Nanobody replacements against a Phytophthora C1q domain-containing protein

The surface this nanobody covers is a patch of loops and neighboring strands on a C1q domain-containing protein from Phytophthora. All structures and binding outcomes described here come from computer prediction, not measurement.

Target sequence, possibly one domain of the protein: MAYTFDLDPVSAERIEELESKLRDQQNEVTRMSRVESKLQEELTRLKAELEAAQVVSFIQLEATGANGLSWLCWKGTESDDFKVTGANSVVKVRRPGVYRVVAFVSCLSSNYRHTVDLLKKGISIQSAWCNNARGHYTTTPLGLTTRLLAGDVLSVKCHATTSGTSYLSIERLGN

Starting nanobody: QVQLQESGGGLVQAGGSLRLSCAASGNIFSNDSFGWYRQAPGKEREFVAAIDNNDKTGYADSVKGRFTISRDNAKNTVYLQMNSLKPEDTAVYYCASFLAAYWGQGTQVTVSS

Structure prediction before any mutation:
């Protein structure tokens, strides 16, 4: 069921021109499709980065004692974002970002130069006096907002005798 | 990879002595602090002794006068000398780094009466 027919020269030339233009348009559509795929990949990546930058997470911890070097020993529910480690004396953060850190340290008051210290990677980033001439339990607050890197550790030392329950809250605010 | 490796555990008679070692490797900071902890079957892990980067030490009341913690910074090793051992000292003993935040695998100490 095959037959041959001839087009007049003008119609044959016109068909060839249209076929060439169609091929050029198909090539352009293919190029635009590749650009679109690349842009969709970038959009997906940027959306993931934006969501990660906006993660808010927190941990609430309690301590009723310290180790023999005055490091408070924390207990509480861990999460994927916060691990209580270093023999319960440090809290390791998984995500980089800006963090709010608040502690209330319960100790037996003293009129000495005793401090409570918030430490980042073992270096004091805030100190407060825990002295009171009355010899009663005292609650000494610490609080700051600081940038942490992935894997940074936070810890609290109380140079006075610990007594009662101390509290530590760590909240990630964002990138 | 294991960052802390305990050794020196074993079976010993009451009144005897053992020396535990904790070899640190990898990313342990030279100004870190170290501790020994122990866990008897069915009990929570408890503090035994700790030493800071200035050789200041602290001990649990139950081991004071019997146990001595020390460190050798040239060998990156922490020691626990355990004297006058009692059956109540029977446990798995763990080494911990505080700032690097690692635990060792543990070494068994068994004190027979």
């Amino acid at each position: 069921m095959a037959y041959t027919f001839d087009l007049d020269p003008v119609s044959a030339e016109r068909i060839e021109e249209l076929e060439s233009k169609l091929r050029d348009q198909q090539n352009e559509v293919t190029r635009m499709s590749r650009v679109e795929s690349k842009l969709q990949e970038e959009l997906t990546r940027l959306k993931a980065e934006l969501e990660a930058a906006q993660v808010v997470s927190f941990i609430q911890l309690e301590a009723t004692g310290a180790n023999g070097l005055s490091w408070l020993c924390w207990k509480g529910t861990e999460s994927d974002d916060f691990k209580v480690t270093g023999a319960n004396s440090v809290v390791k953060v998984r995500r980089p970002g800006v963090y709010r850190v608040v502690a209330f340290v319960s100790c037996l008051s003293s009129n000495y130069r005793h401090t409570v210290d918030l430490l980042k990677k073992g270096i004091s980033i805030q100190s407060a006096w825990c002295n009171n001439a009355r010899g009663h339990y005292t609650t000494t607050p610490l609080g700051l907002t600081t940038r942490l890197l992935a894997g940074d550790v936070l810890s609290v030392k109380c140079h006075a005798t610990t007594s009662g329950t101390s509290y530590l809250s760590i909240e990630r605010l964002g990138n | 990879q294991v960052q802390l490796q305990e050794s020196g555990g074993g079976l010993v008679q009451a009144g005897g002595s053992l020396r535990l070692s904790c070899a640190a490797s990898g990313n342990i900071f030279s100004n870190d602090s170290f501790g020994w902890y122990r866990q008897a079957p069915g009990k929570e892990r408890e503090f035994v002794a700790a030493i800071d980067n200035n050789d200041k030490t602290g001990y649990a009341d139950s081991v004071k006068g019997r146990f001595t913690i020390s460190r050798d910074n040239a060998k990156n090793t922490v020691y626990l000398q355990m004297n006058s051992l009692k059956p109540e000292d029977t446990a798995v003993y763990y080494c911990a780094s505080f700032l690097a935040a690692y635990w060792g695998q543990g070494t068994q100490v068994t004190v027979s009466s």

Numbering is sequential along each chain, with no antibody scheme applied. Each mutant is made from, and compared with, the working design, meaning the best so far.

The first mutant is N53->S/F98->G/A101->D. The binder's N53, in CDR2, has no steady contact. In CDR3, F98 lies against target N67 and W71, and A101 touches target T85 and hydrogen-bonds to it through its backbone. With these replacements, predicted binding weakens sharply. No reliable pose emerges. Losing the ring at 98 is a plausible cause, but this mutant cannot separate the three changes.

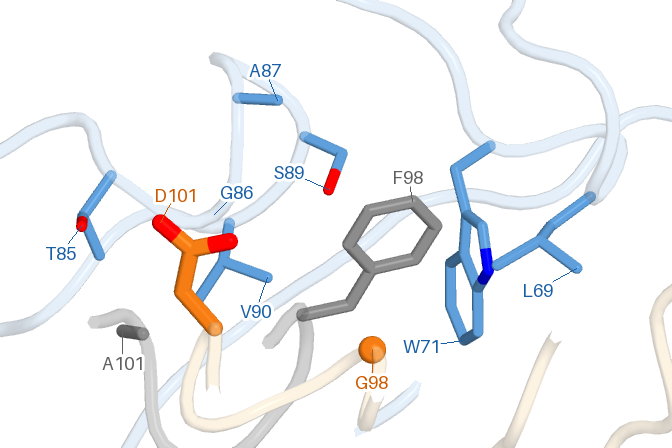
F98->G and A101->D near target W71 and T85, with old side chains gray, new ones orange and target residues blue. Throughout, dashed lines are the polar contacts of just the one model drawn; the text goes by what most predictions agree on, which may be fewer bonds.

L99->F changes a CDR3 leucine that rests on target W71, K121 and G122. I'd call it a loser for predicted binding. The model cannot place this binder confidently; perhaps a rigid ring fits less well here than branched leucine.

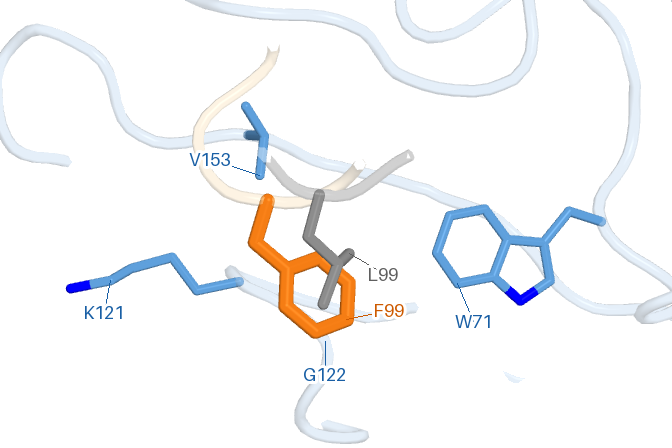
L99->F beside target W71, K121, G122 and V153.

F98->G, on its own, removes the side chain lying against target N67 and W71. After this replacement, the binder is predicted to bind far more loosely. Again there is no dependable pose. Glycine gives up the aromatic packing and makes the loop more flexible, which could account for the first mutant too.

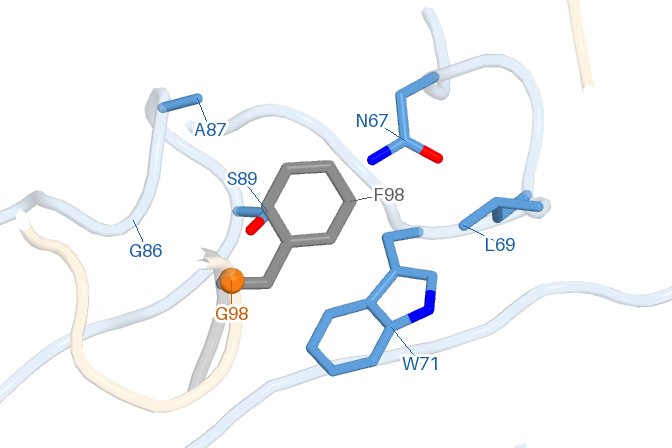
F98->G laid onto the earlier design's pose, near target N67, L69 and W71.

A50->L enlarges a CDR2 residue that touches target L69. With this replacement, modelled binding weakens. The binder's position becomes uncertain. Two leucines are chemically compatible, so lack of room is the likelier problem.

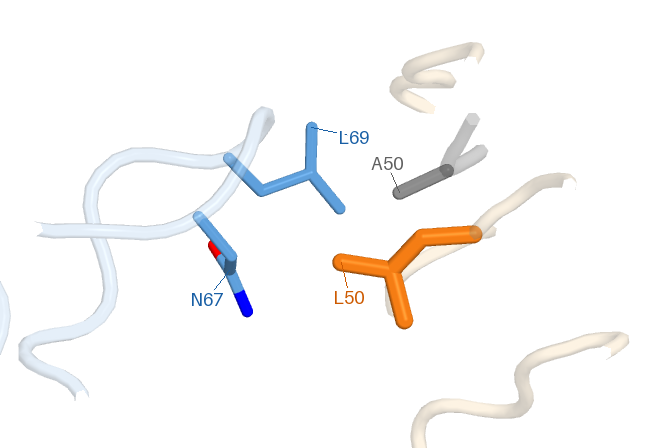
A50->L beside target N67 and L69.

F98->Y/A100->G/A101->D alters CDR3, where F98 meets target N67 and W71, A100 grazes target K92, and A101 sits on target T85. I'd call the combination a winner for predicted binding, and it becomes the working design. Y98 lies against target L69 and W71, G100 has no steady contact, and D101 stays on T85 while hydrogen-bonding to the backbone of target G86. Elsewhere, binder S33 reaches target W71, and binder D52 forms a salt bridge with target K157. Binder L99 trades target G122 for V153, and framework W103 leaves target A87. The binder seems to settle differently, but no single replacement can take the credit.

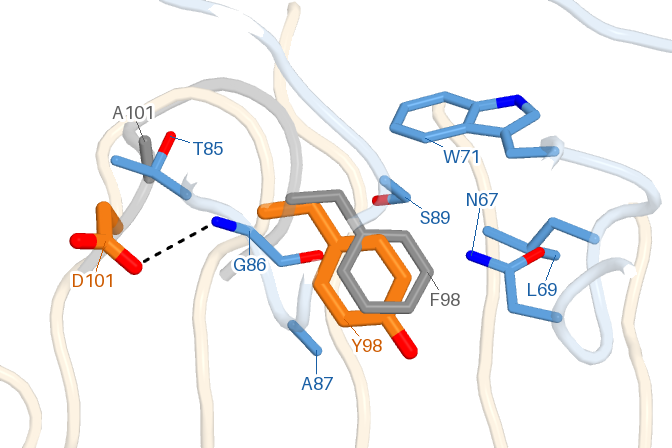
F98->Y and A101->D near target L69, W71, T85 and G86.

S33->T adds a methyl group to the CDR1 serine now touching target W71. After this replacement, the binder is predicted to bind more loosely. T33 only brushes target L69 and W71, and binder D52 and Y98 both lose their packing on L69, although binder D101 gains a salt bridge to target K83. The branched side chain may keep the surfaces from closing together.

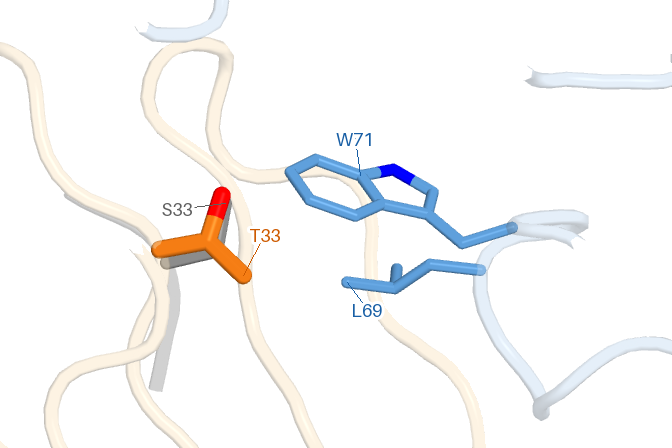
S33->T beside target L69 and W71.

S33->A instead removes the hydroxyl from that serine against target W71. With this replacement, predicted binding improves, and it joins the working design. A33 keeps the same contact. A small nonpolar group probably suits the tryptophan ring, with no hydroxyl to strip of water.

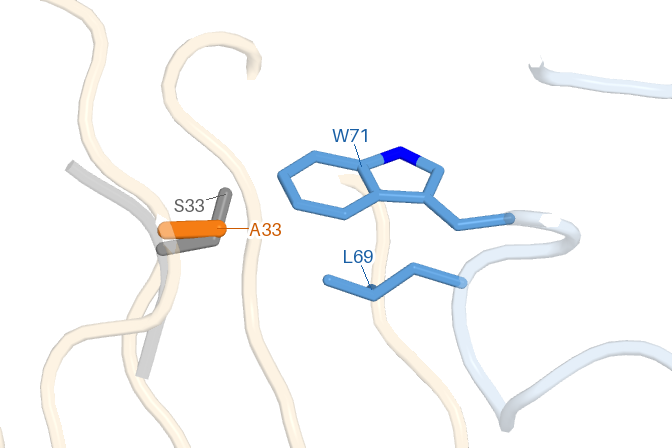
S33->A beside target L69 and W71.

L99->W replaces a leucine now nestled among target W71, V90, K121 and V153. I'd call it a loser for modelled binding. W99 keeps all but W71, adds target G122, and makes a backbone hydrogen bond to target K92. Binder Y37 reaches target A87, and binder D101 pairs with target K83. However, binder F29 and N31 lose target K121 and I123 respectively, and the salt bridge from binder D52 to target K157 breaks. The bulky ring appears to shift the binder, fitting the earlier result with phenylalanine.

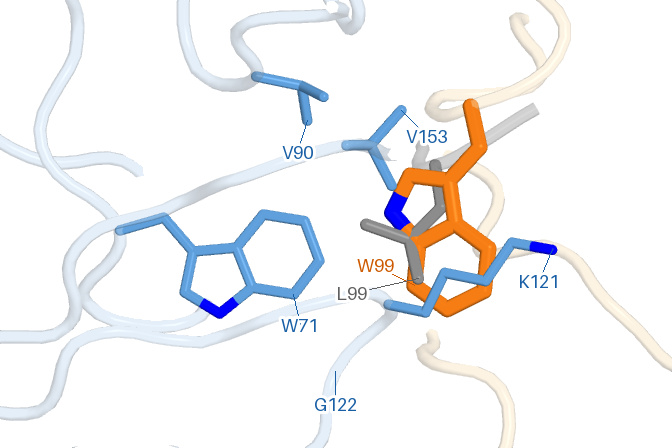
L99->W among target W71, V90, K121, G122 and V153.

A33->I/F34->Y/Y98->G changes A33 and Y98, both against target W71, and CDR1's F34, which has no steady contact. After these replacements, the binder is expected to bind much more loosely. No convincing pose is found. Isoleucine may crowd W71 while glycine uncovers it, but their effects are not separated here.

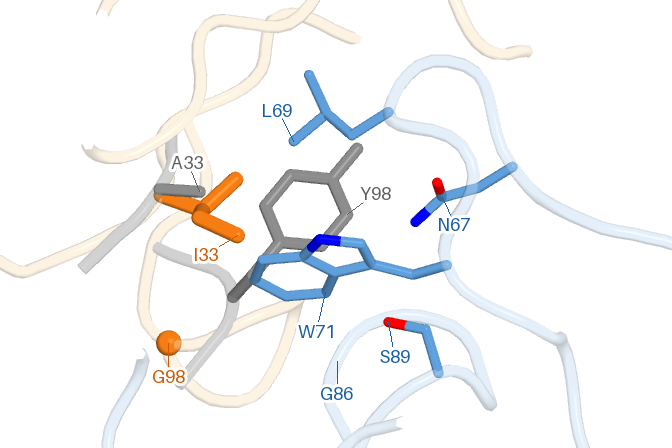
Y98->G and A33->I laid onto the earlier design's pose, near target L69 and W71.

Y98->G alone takes away the tyrosine ring resting on target W71. With this replacement, predicted binding weakens greatly. The pose is again unresolved. Removing the ring is enough for a large loss in both backgrounds, so the preceding mutant says little about I33 or Y34.

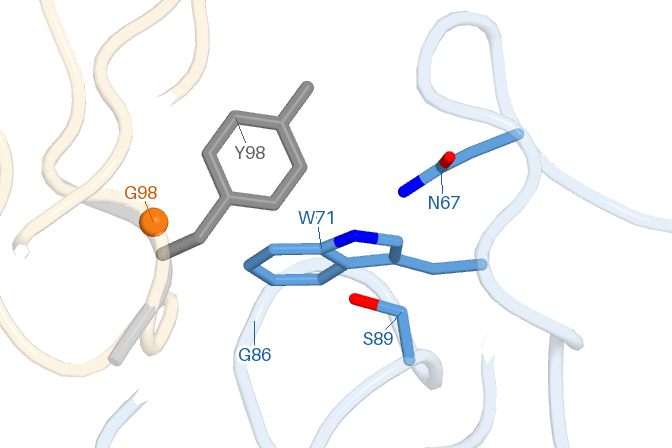
Y98->G laid onto the earlier design's pose, near target W71 and G86.

G58->T adds a side chain where CDR2 only skims target G68 and L69. I'd call it a winner for predicted binding, and it enters the working design. T58 packs against both residues, and nearby binder K56 now rests on L69 and hydrogen-bonds to target S70. Binder N31 loses target I123, binder F47 loses target G68, and binder D101 loses its hydrogen bond to target G86. Threonine probably fills a gap and steadies CDR2 enough to outweigh those losses.

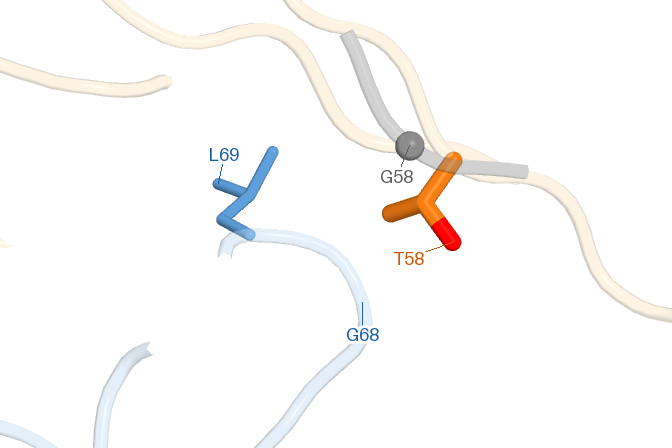
G58->T beside target G68 and L69.

F29->Y adds a hydroxyl to a CDR1 ring lying on target K121 and V153. After this replacement, the binder is predicted to bind about as before, and the working design keeps F29. Y29 retains only K121, while binder N31 gains hydrogen bonds to the backbone of target K121 and G122. Binder L99 gains G122 but loses target V90 and K121, and binder D52 loses its salt bridge. Gains and losses may simply cancel.

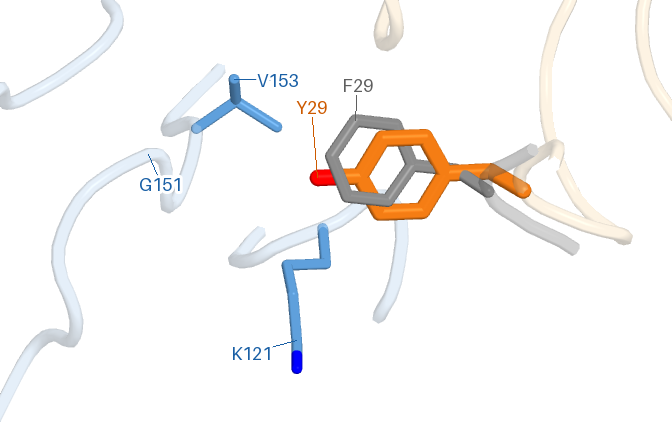
F29->Y near target K121, G151 and V153.

D52->G/Y98->F/L99->N changes three contact residues. D52 touches target L69 and pairs with K157, Y98 meets target W71 and G86, and L99 sits among target W71, V90, K121 and V153. With these replacements, modelled binding weakens drastically. No trustworthy pose remains. Losing the charge pair and putting a polar amide in a largely nonpolar site could both contribute; the effect of F98 is not isolated.

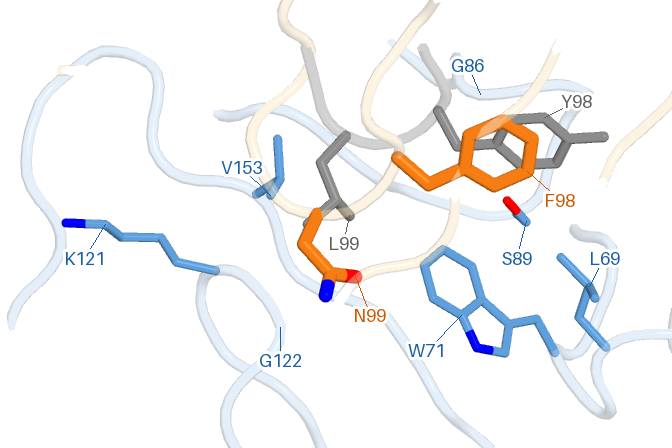
L99->N and Y98->F near target W71, G86, K121 and V153.

A33->I/Y98->L/D101->E replaces A33 and Y98, which flank target W71, and D101, which now touches target T85 and forms a salt bridge with K83. I'd call the set a heavy loser for predicted binding. The model finds no secure placement. Glutamate preserves the charge, so I suspect the altered packing around W71, though its extra length could also matter.

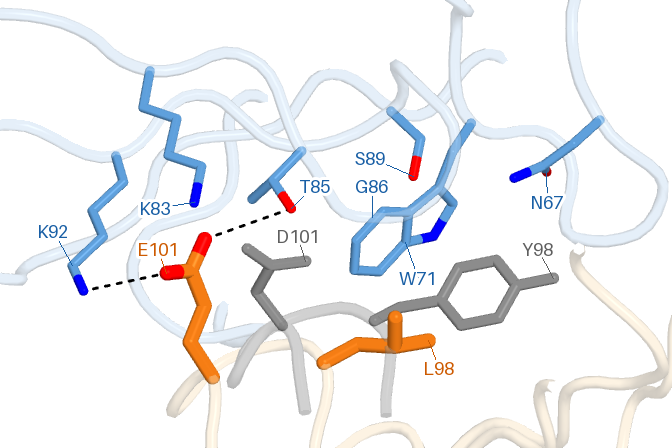
D101->E and Y98->L near target W71, K83, T85 and G86.

A50->Y/T57->Y/T58->S reworks CDR2, where A50 touches target L69, T57 grazes it, and T58 covers it along with G68. After these replacements, the binder is expected to bind far more loosely. Y50 contacts target N67 and L69, Y57 still only grazes L69, and S58 keeps just G68. Crowding at 50 would agree with the leucine result, but the lost packing at 58 may share the blame.

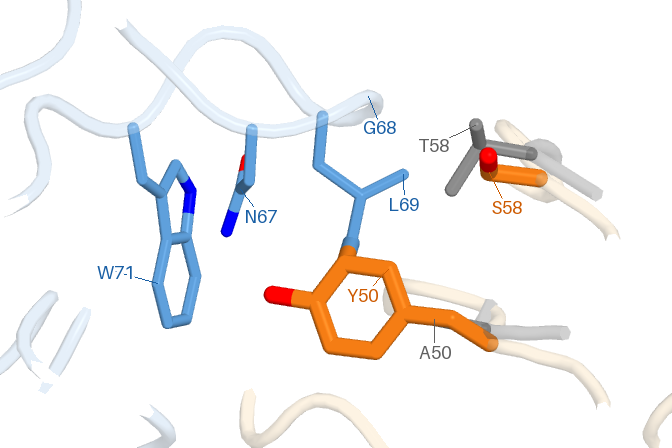
A50->Y and T58->S near target N67, G68 and L69.

D52->N neutralizes the aspartate that touches target L69 and pairs with K157. With this replacement, predicted binding weakens. N52 still touches L69, but the salt bridge disappears, and a new hydrogen bond from binder N31 to the backbone of target G122 does not compensate. Since the two side chains have similar shapes, charge is the likely difference.

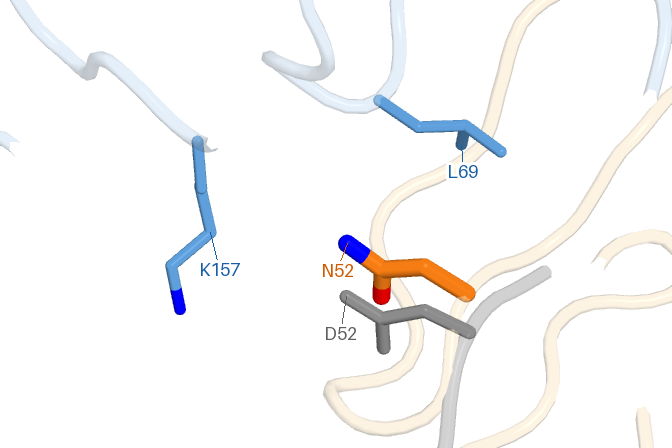
D52->N beside target L69 and K157.

D55->G removes a CDR2 side chain with no steady target contact. I'd call it neutral for predicted binding, and the working design keeps D55. G55 makes no steady contact either, suggesting that this position contributes little to the interface.

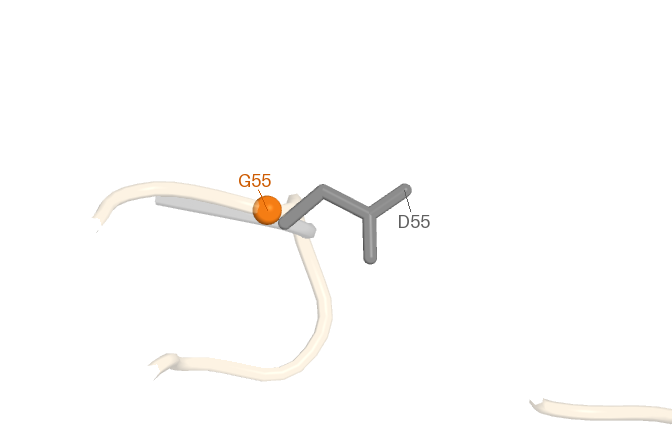
D55->G, with no target residue close enough to be drawn.

The best design overall carries S33->A/G58->T/F98->Y/A100->G/A101->D. It is predicted to bind far better than the starting nanobody, with moderate confidence in the modelled interface.

Final sequence: QVQLQESGGGLVQAGGSLRLSCAASGNIFSNDAFGWYRQAPGKEREFVAAIDNNDKTTYADSVKGRFTISRDNAKNTVYLQMNSLKPEDTAVYYCASYLGDYWGQGTQVTVSS

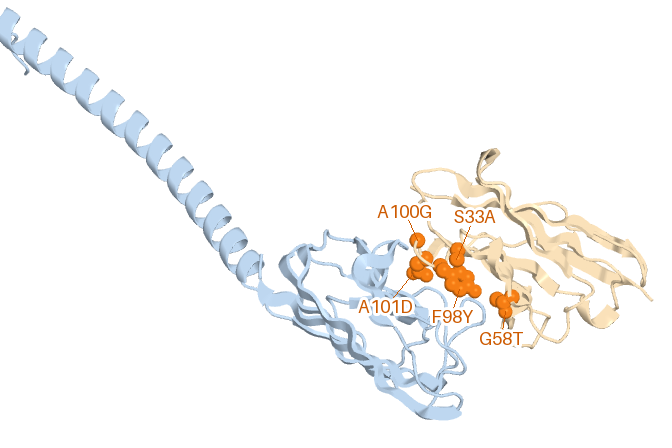
The final complex, with the target pale blue, the binder pale orange and side chains that differ from the start shown as orange spheres.

Against this target, the predictions favor a close fit around its L69 and W71. On the binder, that means an aromatic ring at 98, alanine at 33 and 50, and threonine at 58, with K56 reaching target L69 and S70. Leucine at 99 suits the site formed by target W71, V90, K121 and V153 better than phenylalanine or tryptophan does. Aspartate is favored at 52, opposite target K157. Binder D101 pairs with target K83, though its benefit is never isolated.

The predictions tolerate tyrosine at binder position 29 and glycine at 55. They argue against glycine at 98, larger side chains at 33, 50 or 99, and removing the charge at 52.